Design review of a minibinder against a Janthinobacterium pilus biosynthesis protein Q domain

The target is a Janthinobacterium protein containing a toxin co-regulated pilus biosynthesis protein Q C-terminal domain, and the sequence here may cover only one domain of it.

Target sequence: MKPLALLAFSIAGMAMQYAAAAPVVSVSCPQAAPSTWNRPTARLDSVRVLSYPANQPPVDGGALPILAPIREWTSAGTLYQRWDINFDAPRYLFQVDCLYAGTERYLRLDLPGIKQCIAAIQQRTKMVRFQCK

Starting minibinder, 79 residues: MKKKKRYHLVLGPQLDEDGNEVPTQPLIFPFPDRPDRFLVVDPNGNRYDVKIDEEFTIKDKDGKKVKVRIRYLESDYYD

This is the structural model for those sequences.
Amino acid sequence: MKPLALLAFSIAGMAMQYAAAAPVVSVSCPQAAPSTWNRPTARLDSVRVLSYPANQPPVDGGALPILAPIREWTSAGTLYQRWDINFDAPRYLFQVDCLYAGTERYLRLDLPGIKQCIAAIQQRTKMVRFQCK
Amino acid sequence: MKKKKRYHLVLGPQLDEDGNEVPTQPLIFPFPDRPDRFLVVDPNGNRYDVKIDEEFTIKDKDGKKVKVRIRYLESDYYD
């Protein structure tokens, strides 16, 4: 009974405060470039995960702080890369750049409350999926 | 103007002295004008100036030695 009562009202009433502090945590790179770019055929073709101290954001013209994936493996013709995001280090911020074919523009997404990201790169088609939770 | 390659930066096999996989997650700083060179900062805070494909040894967060190298995985050829 208790879990169901929590379900019945926690989403609407109690979850409002926790949603502000701990939202449903899922981030992904869109497969299509943002529509405002007027590039309807541009598809996601790479990602780079960034990690930096909150008081030292990347500067213009400086080197980007790219976080290496912690593991890589191939399964059924797909290359996978995994990142572990450590939120026990509150002085660090984490972001992903979603990169699209045919353009230098990128979509930069924050990764708040994220514990893990996975890229899936199909070797035959070169299609990329990137998802974090 | 579509003649460029897109690369995925990979950290090649991450191996201890016995050849066992030991996952690490260092920071990699590419130099803007030196595409084959990188500054790496390991989880222990040590800094390394390395070339692409150069094997080198870092320390993980516990100080354990882990052999790695930075590789590009070529994904596409843009015309």
């Amino acid at each position: 009974m208790k879990p169901l009562a929590l379900l019945a009202f926690s989403i609407a009433g109690m979850a409002m405060q926790y949603a502000a502090a701990a939202p449903v945590v899922s981030v992904s790179c869109p497969q299509a470039a943002p529509s405002t770019w007027n590039r309807p055929t541009a598809r996601l073709d790479s990602v780079r995960v960034l990690s930096y101290p909150a008081n030292q954001p990347p500067v213009d013209g400086g080197a980007l702080p790219i976080l290496a994936p912690i593991r890589e493996w191939t399964s059924a013709g797909t290359l996978y890369q995994r990142w572990d995001i450590n939120f026990d280090a509150p002085r660090y911020l984490f972001q992903v750049d979603c990169l699209y074919a045919g353009t230098e523009r990128y979509l930069r997404l924050d990764l708040p409350g994220i514990k893990q990201c996975i890229a899936a790169i199909q070797q035959r088609t070169k299609m990329v999926r990137f998802q974090c939770k | 103007m579509k003649k460029k390659k897109r690369y995925h930066l990979v950290l090649g096999p991450q191996l201890d002295e016995d050849g066992n996989e030991v996952p690490t997650q260092p920071l990699i700083f590419p130099f803007p004008d030196r595409p084959d060179r990188f500054l790496v900062v390991d989880p222990n805070g040590n800094r390394y100036d390395v070339k692409i494909d150069e094997e080198f040894t870092i320390k993980d967060k516990d100080g354990k030695k882990v052999k790695v190298r930075i590789r590009y995985l070529e994904s596409d050829y843009y015309d």

The site centres on the target's stretch from Ala63 to Glu72, which offers small and aliphatic side chains along with backbone groups that pair with a binder strand. The target's Asp45, Ser46, Gln81, Asp84 and Ile121 extend the surface. All structures and binding outcomes here are predictions, with no experiment behind them.

The first variant puts tyrosine in place of the binder's Arg6, which forms a salt bridge with the target's Asp45, touches Ser46 and hydrogen-bonds to the Tyr100 backbone. Once this mutation is made, the predicted interaction is about the same, and the starting design remains the incumbent, the best design so far. The tyrosine rests against Asp45 and bonds to the target's Thr103 backbone, which may offset the lost charge pair.

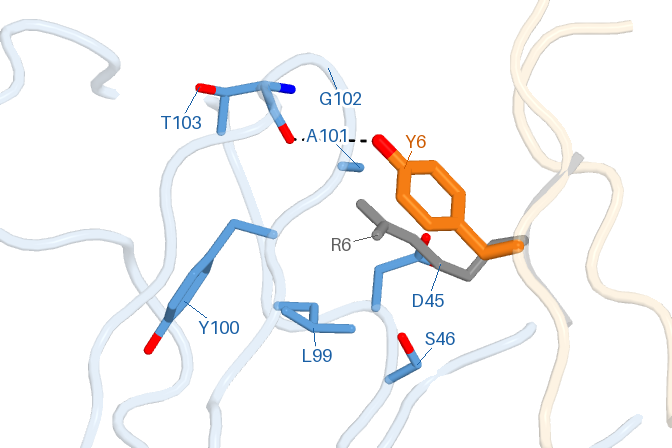
Tyrosine in place of Arg6 near the target's Asp45, Tyr100 and Thr103, with the old side chain gray, the new one orange and target residues blue. The close-ups each come from a single predicted structure, whose polar contacts are dashed; a bond that most other predictions lack is treated as absent in the text.

Next comes arginine in place of the binder's Gln25, a loop residue that lies against the target's Leu67, Ile70 and Asp84 and hydrogen-bonds to the Asp84 backbone. Relative to the incumbent, this makes the predicted interaction far weaker. No reliable bound arrangement emerges. A long, charged side chain probably cannot reproduce the fit of the neutral amide.

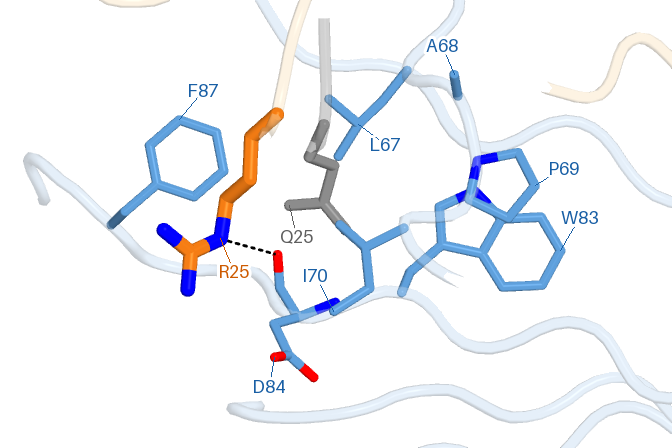
Arginine in place of Gln25, with the target's Leu67, Ile70 and Asp84.

Arginine in place of the binder's Gln14 changes a loop residue that hydrogen-bonds to the target's Ile70 backbone. Taken alone, this variant is predicted to bind more tightly, and it becomes the incumbent. Arg14 bonds to the target backbone at Pro69 and Ile70, leans on Ile70 and forms a salt bridge with Glu72. Its reach and positive charge seem to suit this acidic end of the stretch.

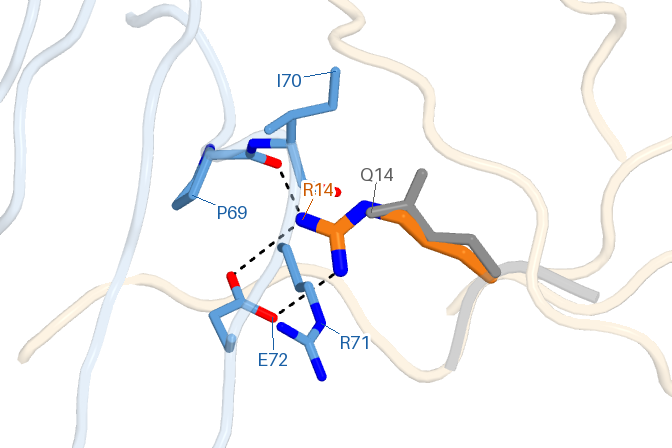
Arginine in place of Gln14, with the target's Pro69, Ile70 and Glu72.

Another variant has phenylalanine in place of the binder's Gln25, which bonds to the target's Asp84 backbone, and tryptophan in place of Tyr77, a loop residue without lasting target contact. In terms of predicted binding, the pair is a large step backward. The binder cannot be placed with confidence. Phenylalanine's inability to make the amide's hydrogen bond is a plausible cause, though the tryptophan may contribute.

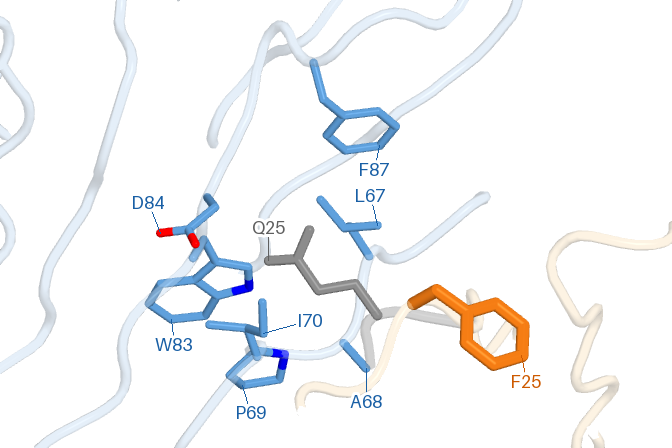
Phenylalanine in place of Gln25, laid onto the earlier design's pose beside the target's Leu67, Ile70 and Asp84.

Histidine in place of Leu27 alters the binder's second strand where it meets the target's Ser51 and Leu67. Once it is made, the modelled interaction is undermined. The histidine keeps both neighbours, reaches the target's Pro65 and hydrogen-bonds to Ser51, so the contacts do not explain the decline. Partly burying a polar ring may cost more than those bonds return.

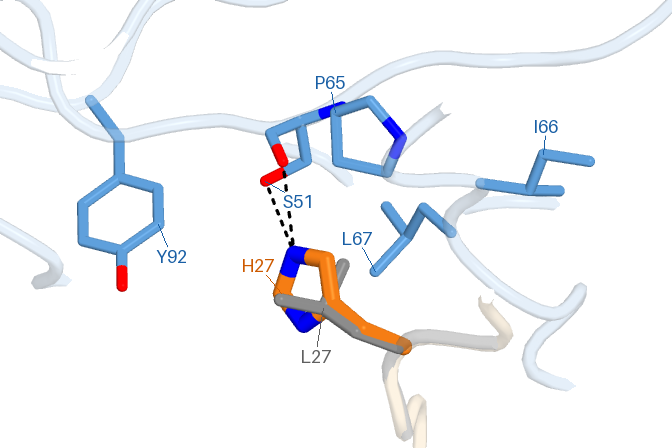
Histidine in place of Leu27, with the target's Ser51, Pro65 and Leu67.

Asparagine in place of Gly12, in the binder's first strand, comes with glutamine in place of Glu21, in a loop. The original residues only graze the target's Glu72 and Arg71, respectively. Relative to the incumbent, the pair makes the computed interaction much weaker. Both new residues stay peripheral, but the binder's Arg6 no longer rests on the target's Asp45 and Ser46, and its His8 leaves Ile121. New contacts from the binder's Val10 to Pro69 and Tyr77 to Glu104 suggest a shifted fit, which cannot be assigned to either mutation.

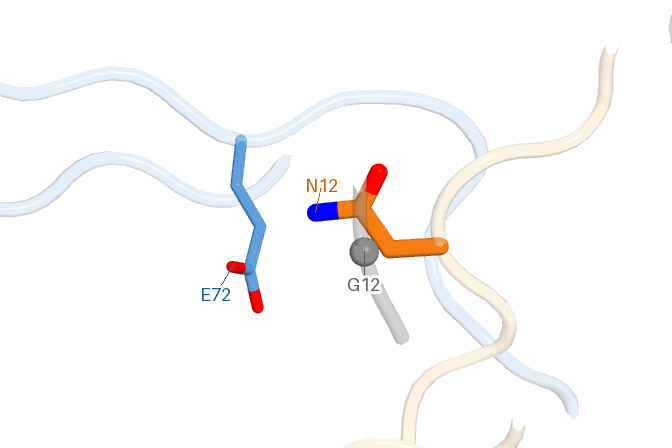
Asparagine in place of Gly12, with the target's Glu72.

The binder next takes serine in place of Leu9 and leucine in place of Gln25. Leu9 sits against the target's Ile66 and bonds through its backbone to Gln81, while Gln25 meets Leu67, Ile70 and Asp84. Taken as a whole, this variant is expected to bind far less tightly than the incumbent. Its placement is uncertain, perhaps because it gives up hydrophobic packing and a side-chain hydrogen bond together.

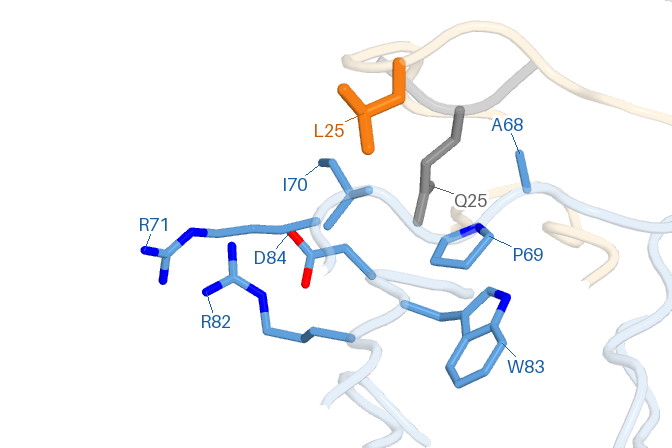
Leucine in place of Gln25, laid onto the earlier design's pose near the target's Ile70, Trp83 and Asp84.

Leucine in place of Gln25 is then paired with leucine in place of Phe29, a binder strand residue covering the target's Ala63, Leu64 and Pro65. For predicted binding, this is a major setback, and no dependable complex is obtained. Leucine offers neither the amide nor the broad aromatic face, and either loss could matter.

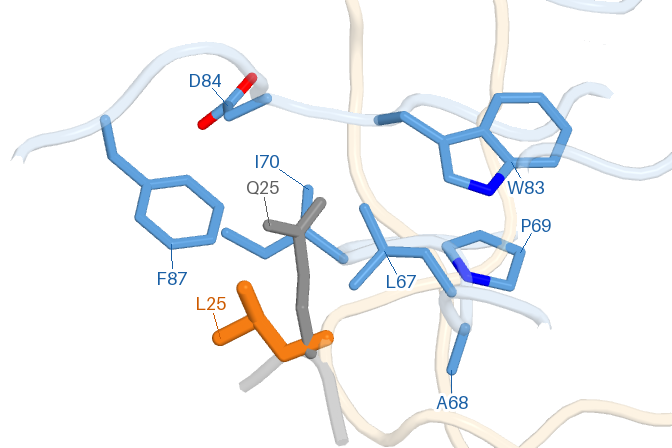
Leucine in place of Gln25, laid onto the earlier design's pose beside the target's Leu67, Asp84 and Phe87.

Valine in place of Phe29 and aspartate in place of Pro30 change adjacent binder residues that lie along the target from Ala63 to Ile66. Once both are made, the predicted interaction is severely undermined. The bound geometry is unresolved. Shrinking one side chain and charging the next probably suits this nonpolar surface poorly.

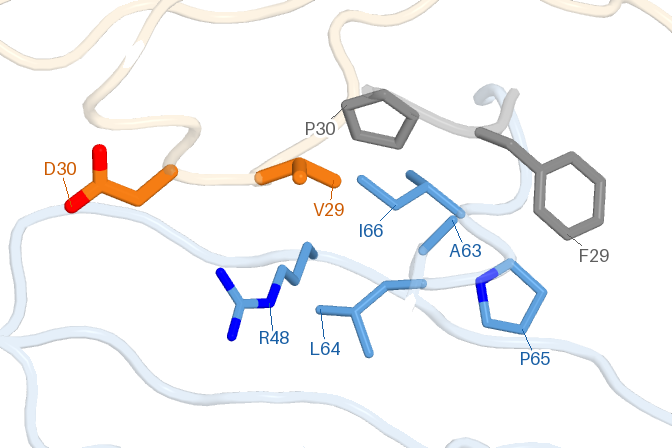
Valine in place of Phe29 and aspartate in place of Pro30, laid onto the earlier design's pose along the target's Ala63 to Ile66.

Tryptophan in place of the binder's Phe29 enlarges the ring over the target's Ala63, Leu64 and Pro65. Relative to the incumbent, it makes the modelled interaction far weaker. The indole still meets Ala63 and Pro65 but not Leu64, a small change for so large a drop. Together with the smaller replacements, this suggests a position sensitive to shape as well as hydrophobicity.

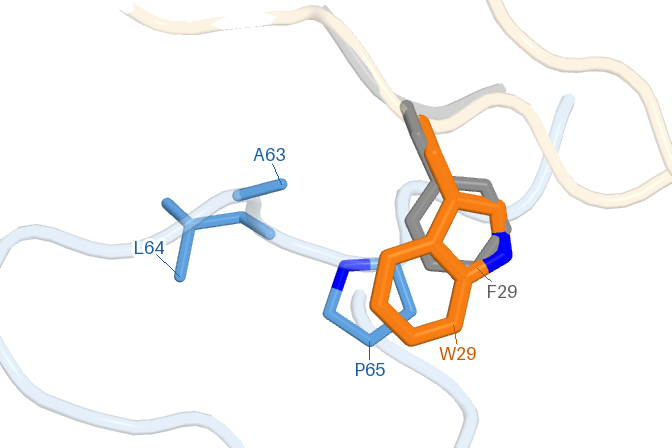
Tryptophan in place of Phe29, with the target's Ala63, Leu64 and Pro65.

Histidine in place of Val10 and serine in place of Pro23 alter binder residues that touch the target's Glu72 and Ile70, respectively. Taken together, they are predicted to loosen binding. His10 hydrogen-bonds to Glu72 and Ser23 stays against Ile70, but the binder loses the Arg14 salt bridge to Glu72 and the Leu9 backbone bond to Gln81. Histidine may compete with Arg14 for the glutamate, or serine may slacken the loop.

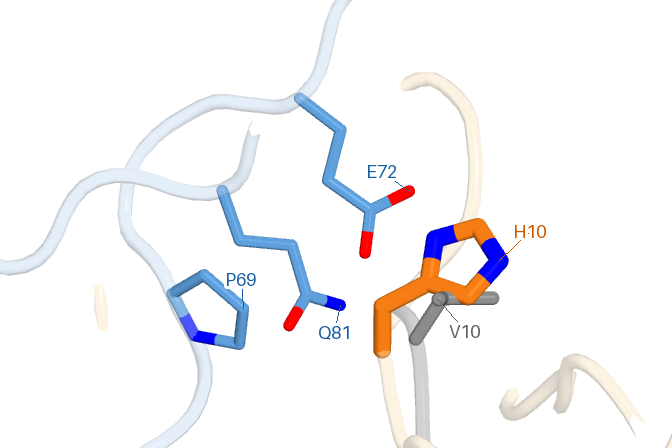
Histidine in place of Val10, with the target's Pro69, Glu72 and Gln81.

Arginine in place of the binder's His8, which nestles against the target's Ser46 and Ile121, is combined with arginine in place of Gln25, beside the target's Asp84. In terms of computed binding, this is a long step backward. No trustworthy placement results, as with arginine at position 25 alone, so the variant says little about position 8.

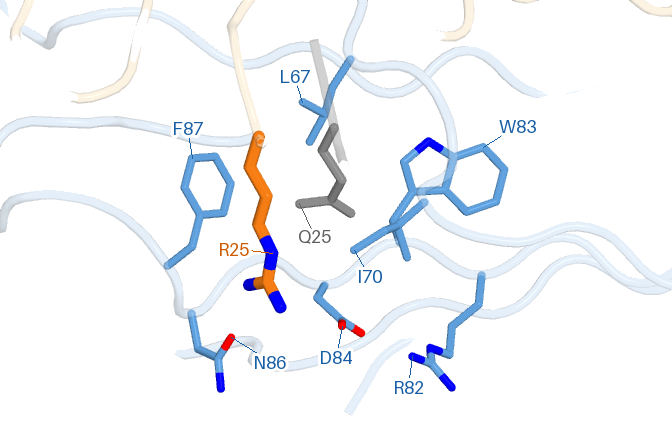
Arginine in place of Gln25, with the target's Leu67, Ile70, Arg82 and Asp84.

Tyrosine in place of the binder's His8, next to the target's Ser46 and Ile121, comes with glutamine in place of Arg14, the partner of the target's Glu72. Once both are made, the predicted interaction is greatly weakened. Tyr8 adds contact with the target's Val47, while Gln14 keeps the backbone bonds but lacks the salt bridge. The binder's own Arg71 now pairs with Glu72, yet Arg6 loses its packing against Asp45 and Ser46, and Leu9 its bond to Gln81. The reversion probably costs something, and the larger ring may displace its neighbours.

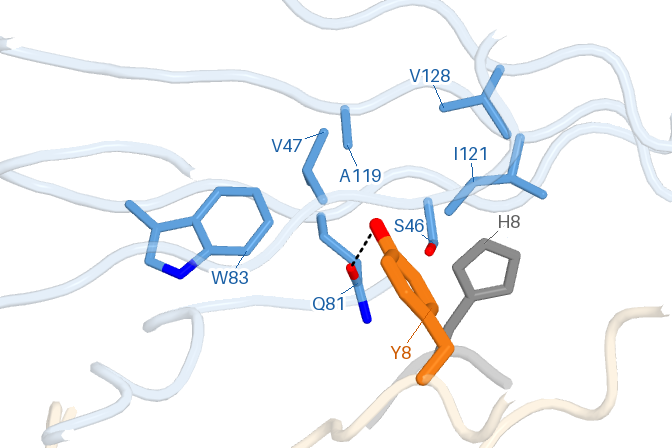
Tyrosine in place of His8, with the target's Ser46, Val47 and Ile121.

Alanine in place of the binder's Pro30, which rests on the target's Ile66, is paired with histidine in place of Tyr77, which has no consistent partner. Relative to the incumbent, these make the predicted interaction stronger, and both are carried forward with Arg14. Ala30 forms a backbone hydrogen bond with the target's Leu64, while His77 only brushes Lys126. The binder also gains hydrogen bonds from His8 to Ser46 and Gln25 to the Ile70 backbone, and Phe31 reaches Ala63, although Gln25 and Phe29 lose some packing. Alanine has the backbone NH that proline lacks, so longer strand pairing is a likely explanation, but neither mutation is tested alone.

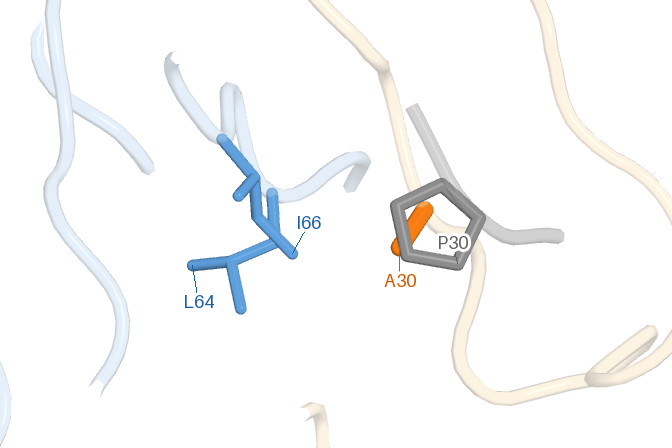
Alanine in place of Pro30, with the target's Leu64 and Ile66.

Leucine in place of Arg14 and arginine in place of Gln25 change the binder residues that pair with the target's Glu72 and bond to its Ile70 and Asp84 backbone, respectively. This variant is expected to bind much less tightly than the new incumbent. Its contacts cannot be read reliably. Leucine cannot form the salt bridge, and arginine at position 25 probably fits as poorly as before.

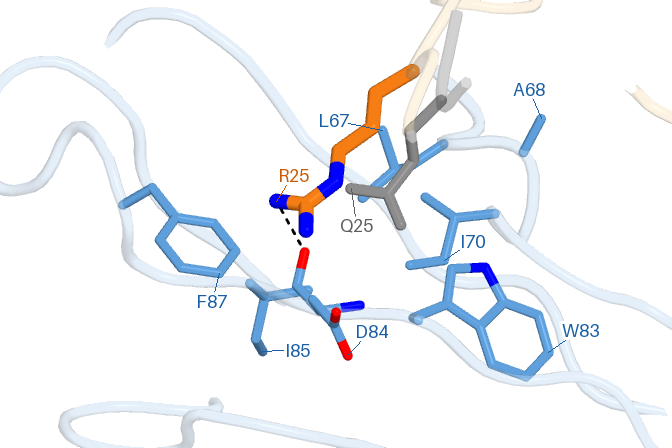
Arginine in place of Gln25, with the target's Ile70, Trp83 and Asp84.

Arginine in place of the binder's His8 now appears by itself, where the histidine hydrogen-bonds to the target's Ser46 and touches Ile121. In terms of predicted binding, it is a large loss. The arginine retains Ile121 but trades Ser46 for a bond to the target's Asp45 backbone. A compact polar ring seems to fit better here, which also agrees with the tyrosine variant.

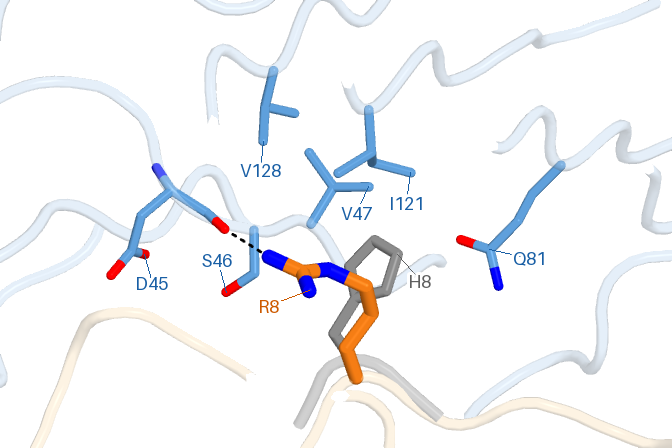
Arginine in place of His8, with the target's Asp45, Ser46 and Ile121.

Valine in place of Thr24 and arginine in place of Glu74 alter binder loops. Thr24 skims the target's Pro69 and Ile70, and Glu74 has no stable contact. Once both are made, the predicted interaction is strengthened, and this variant becomes the incumbent. Val24 remains marginal, whereas Arg74 forms a salt bridge with the target's Asp45, bonds to its backbone and lies against Lys126. The binder's Tyr7 now meets Ile66, and His8 exchanges its Ser46 hydrogen bond for one to the Val47 backbone. Charge reversal near Asp45 is a plausible cause, though valine's share is not separated.

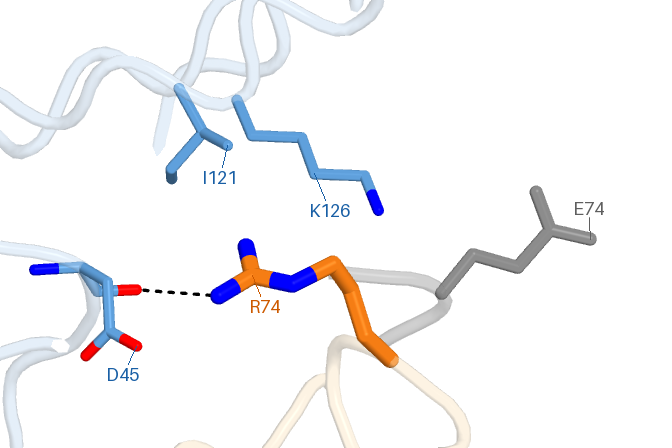
Arginine in place of Glu74, with the target's Asp45, Ile121 and Lys126.

This incumbent is the best design overall, carrying Arg14, Val24, Ala30, Arg74 and His77. Its interface is modelled with confidence, and its predicted binding is far better than that of the start.

Final sequence: MKKKKRYHLVLGPRLDEDGNEVPVQPLIFAFPDRPDRFLVVDPNGNRYDVKIDEEFTIKDKDGKKVKVRIRYLRSDHYD

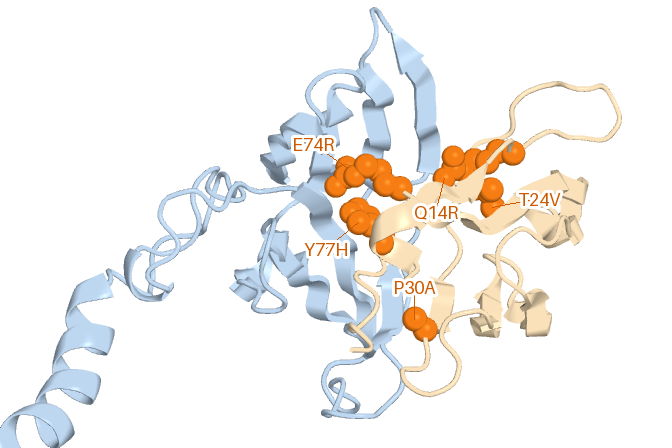
The whole final complex, with the target pale blue, the binder pale orange and side chains that differ from the start as orange spheres.

The predictions favor a binder whose residues 26 to 30 pair with the target backbone at Ala68, Ile66 and Leu64. Along that stretch they prefer leucine at 27, phenylalanine at 29 and, probably, a small neutral residue with a free backbone NH at 30. They favor glutamine at binder position 25 for bonding to the target's Ile70 and Asp84 backbone, and histidine at 8 against its Ser46, Val47 and Ile121. Positive charge suits the target's Glu72, reached by Arg14, and apparently its Asp45, reached by Arg74, while binder position 6 accepts either arginine or tyrosine.

The predictions argue against replacing the binder's Gln25, putting histidine at 27, or enlarging residues 8 and 29. On the weaker evidence of paired mutations, they also favor keeping its Leu9, Val10, Gly12, Glu21 and Pro23. An added hydrogen bond is not enough to improve predicted binding, especially where it comes at the expense of nonpolar packing or an existing salt bridge.